The starting design was a 113-residue nanobody, modelled with its CDR1 and CDR2 loops against a DUF4102 domain-containing protein from Gammaproteobacteria.

The nanobody began as: QVQLVESGGGLVQPGRSLRLSCAASGYTFIILYAAWYRQAPGKQRELVASIFLSGGTKYADSVKGRFTISRDNGKNTVYLQMNSLKPEDTAVYYCNVQGDEYWGQGTQVTVSS

Its target was: MAIQAKPLTNTEVKAAKATDKELSLHDGGGLLLFVKPSGTKTWRFRYYKTTTKKRAMMAFGAYPAVSLADARRMRDETRQLLANGIDPLINRENEHQQGDGRRQRKRATSD

All structures and outcomes here were computed, and none was checked by experiment. Numbering is sequential along each chain, without an antibody scheme.

In CDR1, Tyr27 lay against target Arg92, Leu32 against Met58 and Tyr33 against Met74, while Ile30 met target Leu81 and Pro88. In CDR2, Phe52 covered target Asp70 and Arg73, Leu53 and Ser54 hydrogen-bonded to Glu77, and Lys58 formed a salt bridge with Asp70. Throughout, swapped residues are the binder's and the partners they touch are the target's. The template means the best design so far.

We began with F52N/L53Y, where Phe52 covered Asp70 and Arg73 and Leu53 touched Glu77 and Leu81. This variant was predicted to bind far less strongly. It had no reliable pose, so losing the ring at 52 was only a possible cause.

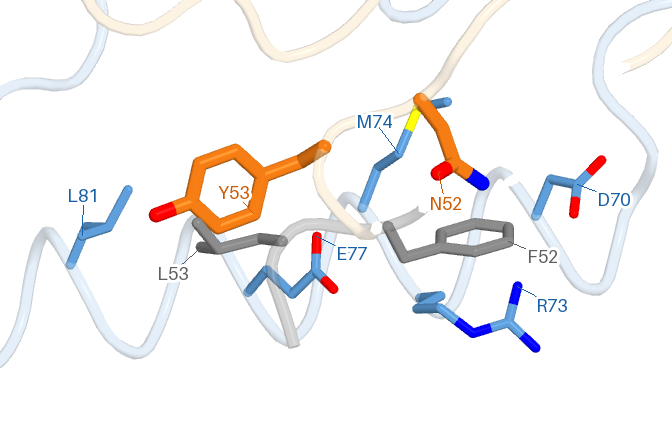
F52N/L53Y near target Asp70, Arg73, Glu77 and Leu81, with old side chains gray, new ones orange and target residues blue. Here and below, any dashes link polar atoms that lie close in one sampled model; the text counts only contacts that most of the models share.

F52I/G99Y changed the same ring and a CDR3 glycine that grazed Phe60 and Gly61. With this pair, the modelled hold was looser. The placement was too uncertain to show why.

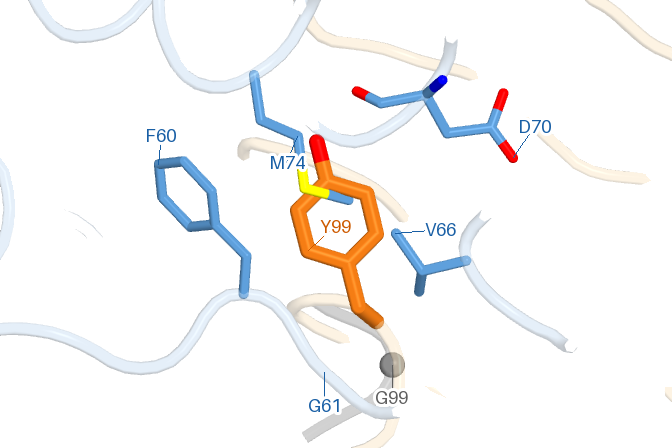
G99Y laid onto the template's pose, near target Phe60 and Gly61.

Y33S/F52E replaced the rings lying on Met74 and on Asp70 and Arg73. Predicted binding afterward was much weaker. No dependable pose emerged, though a glutamate near Asp70 might have been repelled.

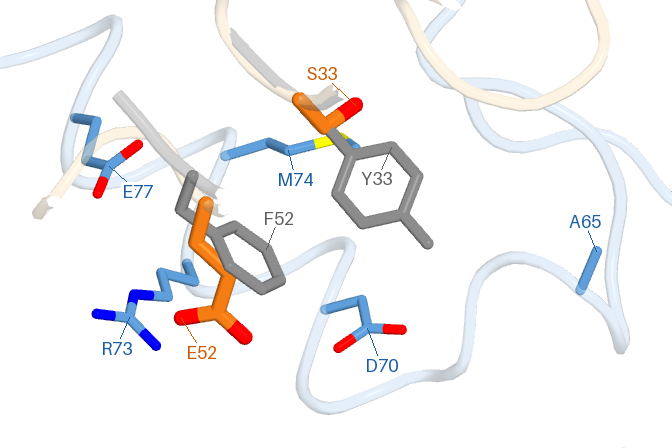
Y33S/F52E laid onto the template's pose, near target Asp70, Arg73 and Met74.

T28S took a methyl group from a threonine that brushed Ile90. The variant was expected to bind about as strongly, and was not kept. The pose shifted and serine merely brushed Gln97, suggesting the methyl mattered little.

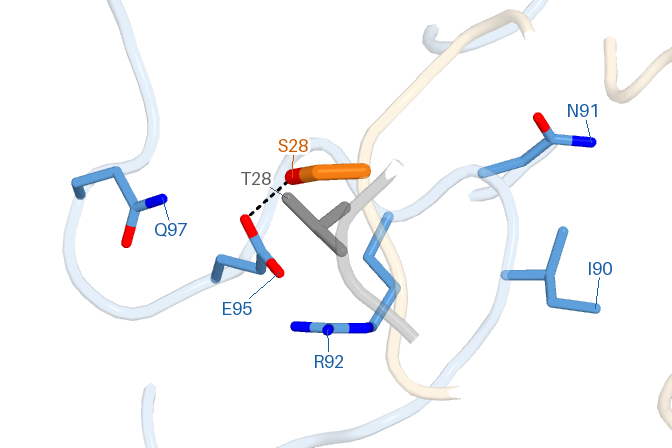
T28S with target Ile90 and Gln97.

L32P/Q98G altered the leucine on Met58 and a glutamine that skimmed Met58, Ala59 and Phe60. Here the prediction was a looser grip. The pose was unresolved; both proline and glycine change backbone flexibility and may have disturbed the loops.

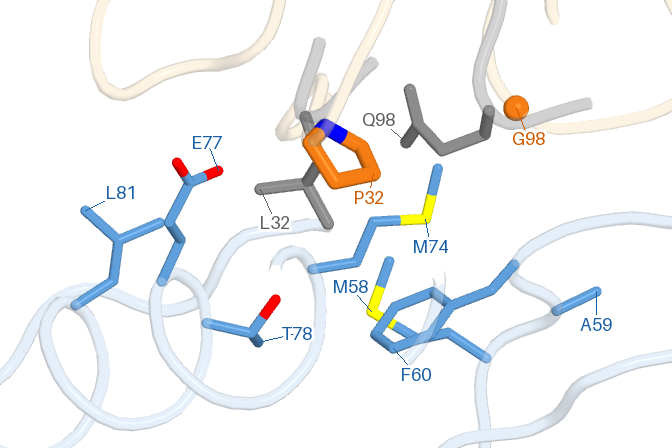
L32P/Q98G laid onto the template's pose, near target Met58, Ala59 and Phe60.

L32V/G99R shortened that leucine and put a charge on the glycine position beside Phe60 and Gly61. Computed binding was weaker. Again, there were no trustworthy contacts to explain it.

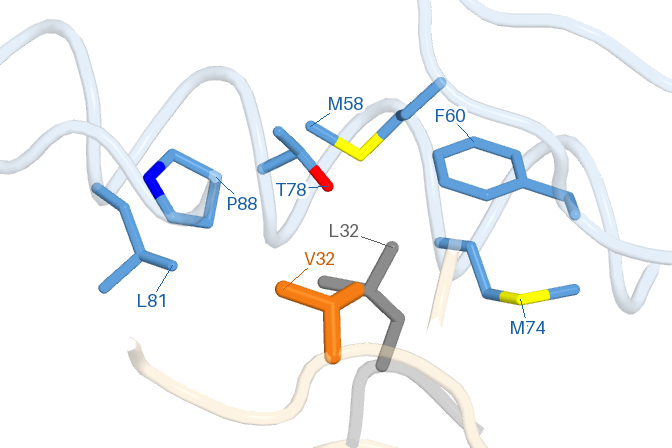
L32V among target Met58, Phe60 and Met74.

S54Y replaced a serine that hydrogen-bonded to Glu77 through both backbone and side chain. The variant was predicted to bind more strongly and became the template. The pose shifted, those bonds disappeared, and binder Tyr27 left Arg92, but Tyr54 now lay against Glu77 and Gln80. Polar side chains have carbon stems, and covering these with a ring probably outweighed the losses.

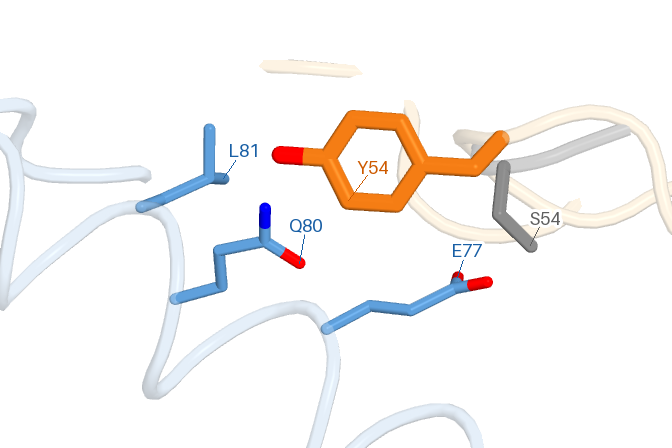
S54Y near target Glu77 and Gln80, with the old binder laid onto the new pose.

F29L/F52M exchanged two rings, Phe29 grazing Pro88, Leu89 and Asn91, and Phe52 now covering Asp70, Arg73 and Met74. This binder was modelled as holding far more loosely. No pose was convincing, but hydrophobicity alone apparently fell short at one or both sites.

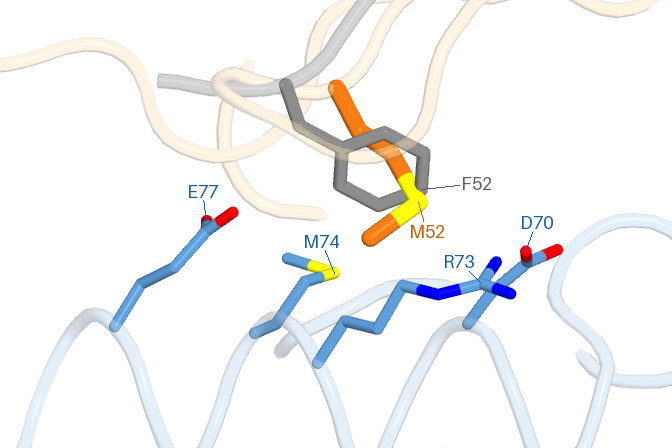
F52M with target Asp70, Arg73 and Met74.

Y54S/Y102F removed the ring from Glu77 and Gln80 and changed a tyrosine with no lasting contact. Binding afterward was predicted to be weaker. In a shifted pose, Ser54 regained its Glu77 bonds, Phe102 brushed Leu89, and binder Glu101 bonded to Ala59's backbone. These seemingly could not replace the ring.

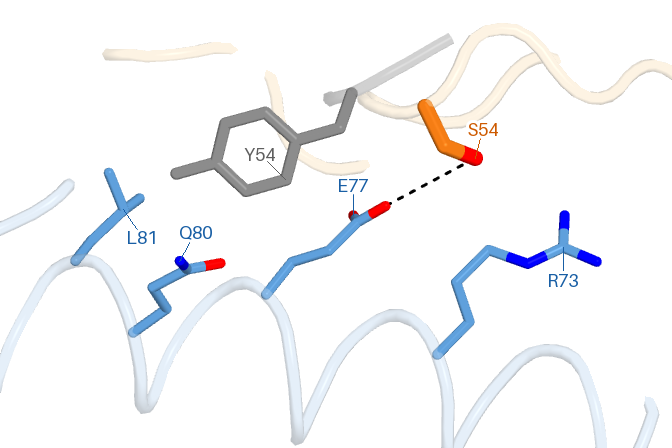
Y54S with target Glu77 and Gln80.

T28S/A34M changed Thr28, by now bonded backbone to backbone with Asn91, and Ala34, which had no steady partner. The variant was expected to bind more strongly, and both swaps entered the template. Ser28's backbone bonded to Ile90, binder Leu32 reached Met74, and Tyr54 gained a backbone bond to Glu77. Met34 stayed off the target. Since T28S had been neutral earlier, methionine may have adjusted the loops from within, but it was never tried alone.

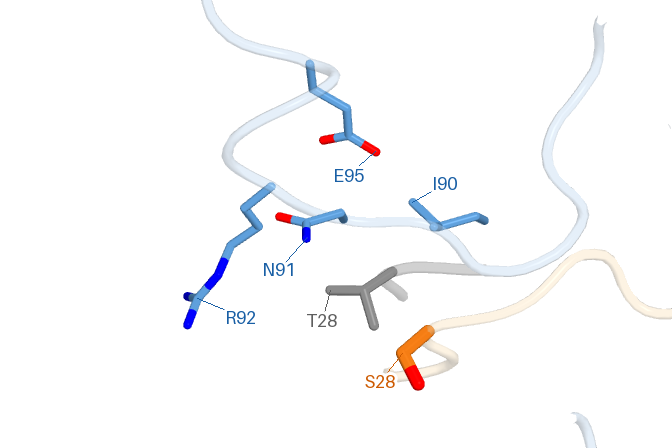
T28S with target Ile90 and Asn91.

S28W/F29I changed the serine bonded to Ile90 and the phenylalanine now resting on Met58. For this pair, the computed hold was much looser. The pose moved: Trp28 met Leu89, and Ile29 touched Ile90 and bonded to Pro88's backbone. Binder Tyr27 left Ile90, Leu32 left Met58, and Tyr54 lost its Glu77 bond, so the new contacts probably cost better ones.

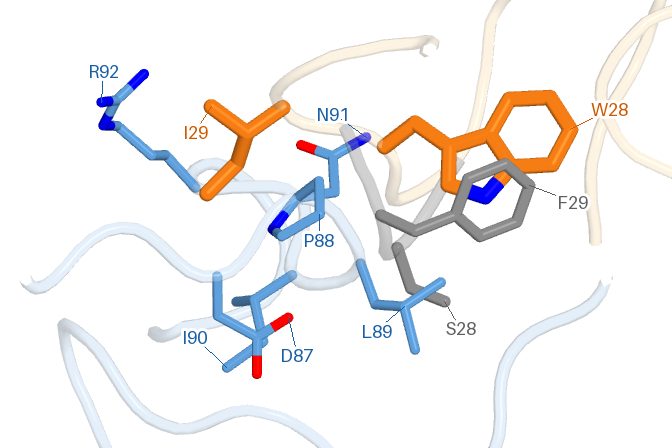
S28W/F29I near target Pro88, Leu89 and Ile90, with the old binder laid onto the new pose.

Y33L/E101D changed the tyrosine on Met74 and a glutamate with no stable contact. Predicted binding was stronger, and this became the template. Leu33 still met Met74 and Asp101 stayed free, while binder Tyr27 and Gln98 lost their packing against Ile90 and Phe60, respectively. Leucine may have suited the greasy methionine, but the contacts did not explain the gain.

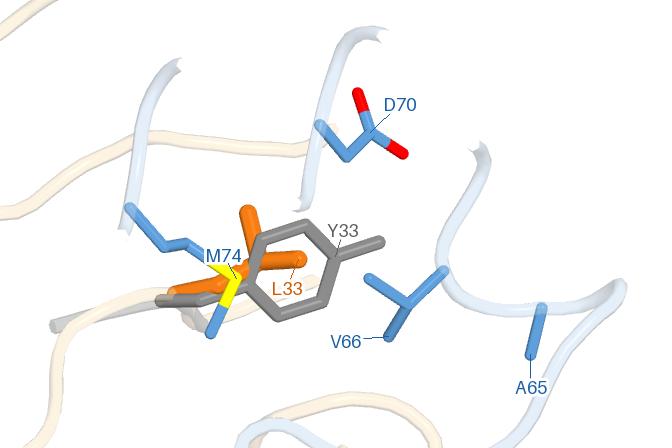
Y33L with target Val66, Asp70 and Met74.

L32F/Y54S enlarged the leucine among Met58, Phe60 and Met74 and took the ring off Glu77 and Gln80. The variant was predicted to bind far less strongly. Phe32 lost Phe60 but reached Glu77, Thr78, Leu81 and Pro88, and Ser54 bonded to Glu77. Binder Leu53 lost both Glu77 and Leu81, perhaps crowded out by Phe32, compounding the missing tyrosine.

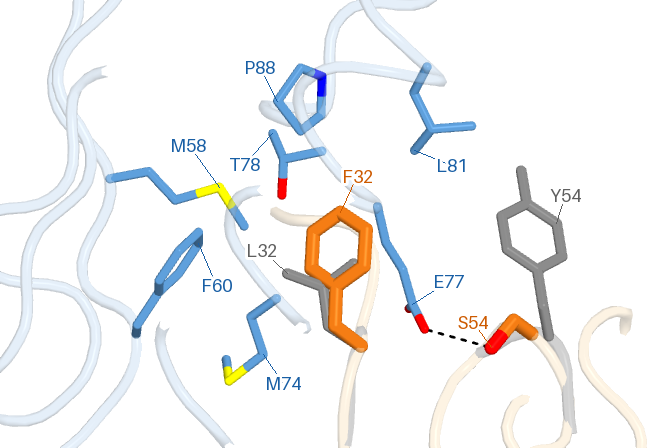
L32F/Y54S near target Met58, Met74, Glu77 and Leu81, with the old binder laid onto the new pose.

I30F/Y54R changed the isoleucine on Leu81 and Pro88 and the tyrosine on Glu77 and Gln80. Here the modelled grip was looser. Phe30 kept its partners and added Ile86; Arg54 lay along Glu77 and bonded to Gln80, but lost the backbone bond. No salt bridge appeared, so arginine may have offered little in exchange for the ring.

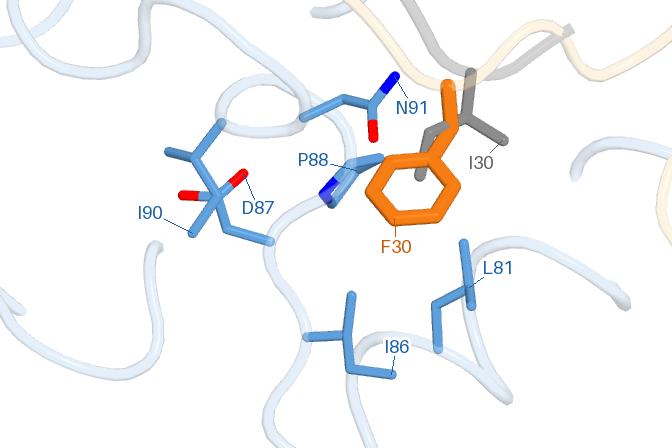
I30F with target Leu81, Ile86 and Pro88.

L32M/F52L replaced the leucine on Met58, Phe60 and Met74 and the ring over Asp70, Arg73 and Met74. Binding afterward was computed to be weaker. Met32 touched Met74, Glu77, Thr78 and Leu81, and Leu52 touched Arg73 and Glu77. Giving up the target's strand residues, Asp70 or both may have been the cost.

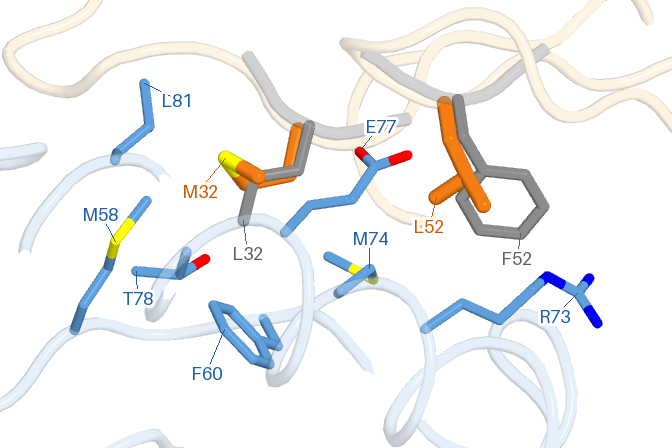
L32M/F52L with target Met58, Phe60, Arg73 and Glu77.

Y54S/Q98G removed the ring on Glu77 and Gln80, plus a glutamine that now touched Met74 and hydrogen-bonded to the backbone of Ala59 and Phe60. The variant was expected to bind much less strongly. Ser54 bonded to Glu77, and Gly98 only skimmed Phe60. Holds on helix and strand had probably weakened together.

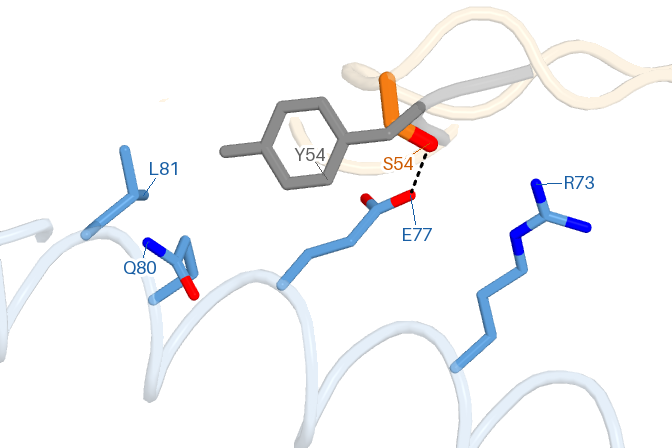
Y54S with target Arg73, Glu77 and Gln80.

L53M/Y54F changed the leucine on Leu81 and the tyrosine on Glu77 and Gln80, both backbone-bonded to Glu77. This binder was predicted to hold about like the template, which stayed in place. Those contacts survived, Phe54 added Leu81, and binder Ser28 gained a backbone bond with Asn91. Tyrosine's hydroxyl therefore seemed dispensable.

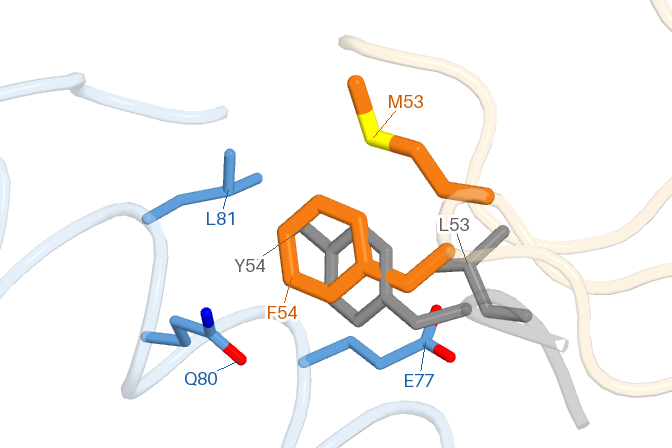
L53M/Y54F with target Glu77, Gln80 and Leu81.

The best design thus carried T28S/Y33L/A34M/S54Y/E101D, with a confidently modelled interface and far stronger predicted binding than the start.

Its sequence was: QVQLVESGGGLVQPGRSLRLSCAASGYSFIILLMAWYRQAPGKQRELVASIFLYGGTKYADSVKGRFTISRDNGKNTVYLQMNSLKPEDTAVYYCNVQGDDYWGQGTQVTVSS

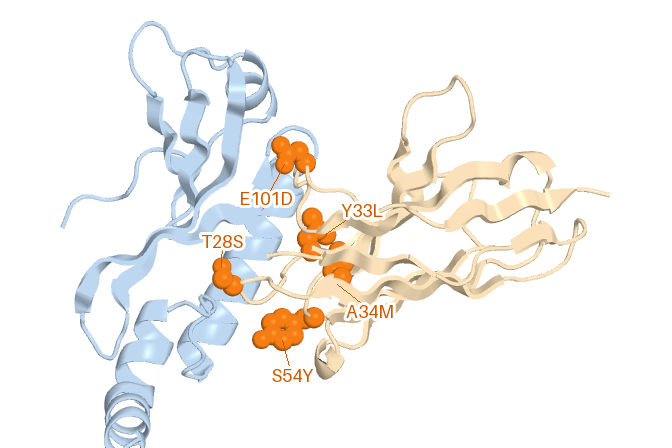
The whole final complex, with the target pale blue, the binder pale orange and side chains changed from the start as orange spheres.

So what did this target want? The predictions favored hydrophobic cover over its helix and neighboring strand. The clearest evidence was for an aromatic ring at binder position 54, against target Glu77 and Gln80. They also favored keeping Phe52 over Asp70, Arg73 and Met74, and Leu32 among Met58, Phe60 and Met74; every replacement at those two sites fared worse, though always alongside another swap. Binder Phe29, Ile30, Leu33 and Leu53 completed the nonpolar surface, with methionine tolerated at 53.

Around that surface, the favored design kept backbone hydrogen bonds to target Glu77, Pro88 and Ile90, a salt bridge from binder Lys58 to Asp70, and bonds from binder Gln98 to the strand's backbone. The predictions argued against trading the rings at 52 and 54 for small, polar or aliphatic groups where those were tried, and, more tentatively, against bulk at 28, losing the ring at 29, resizing 32 or placing glycine at 98.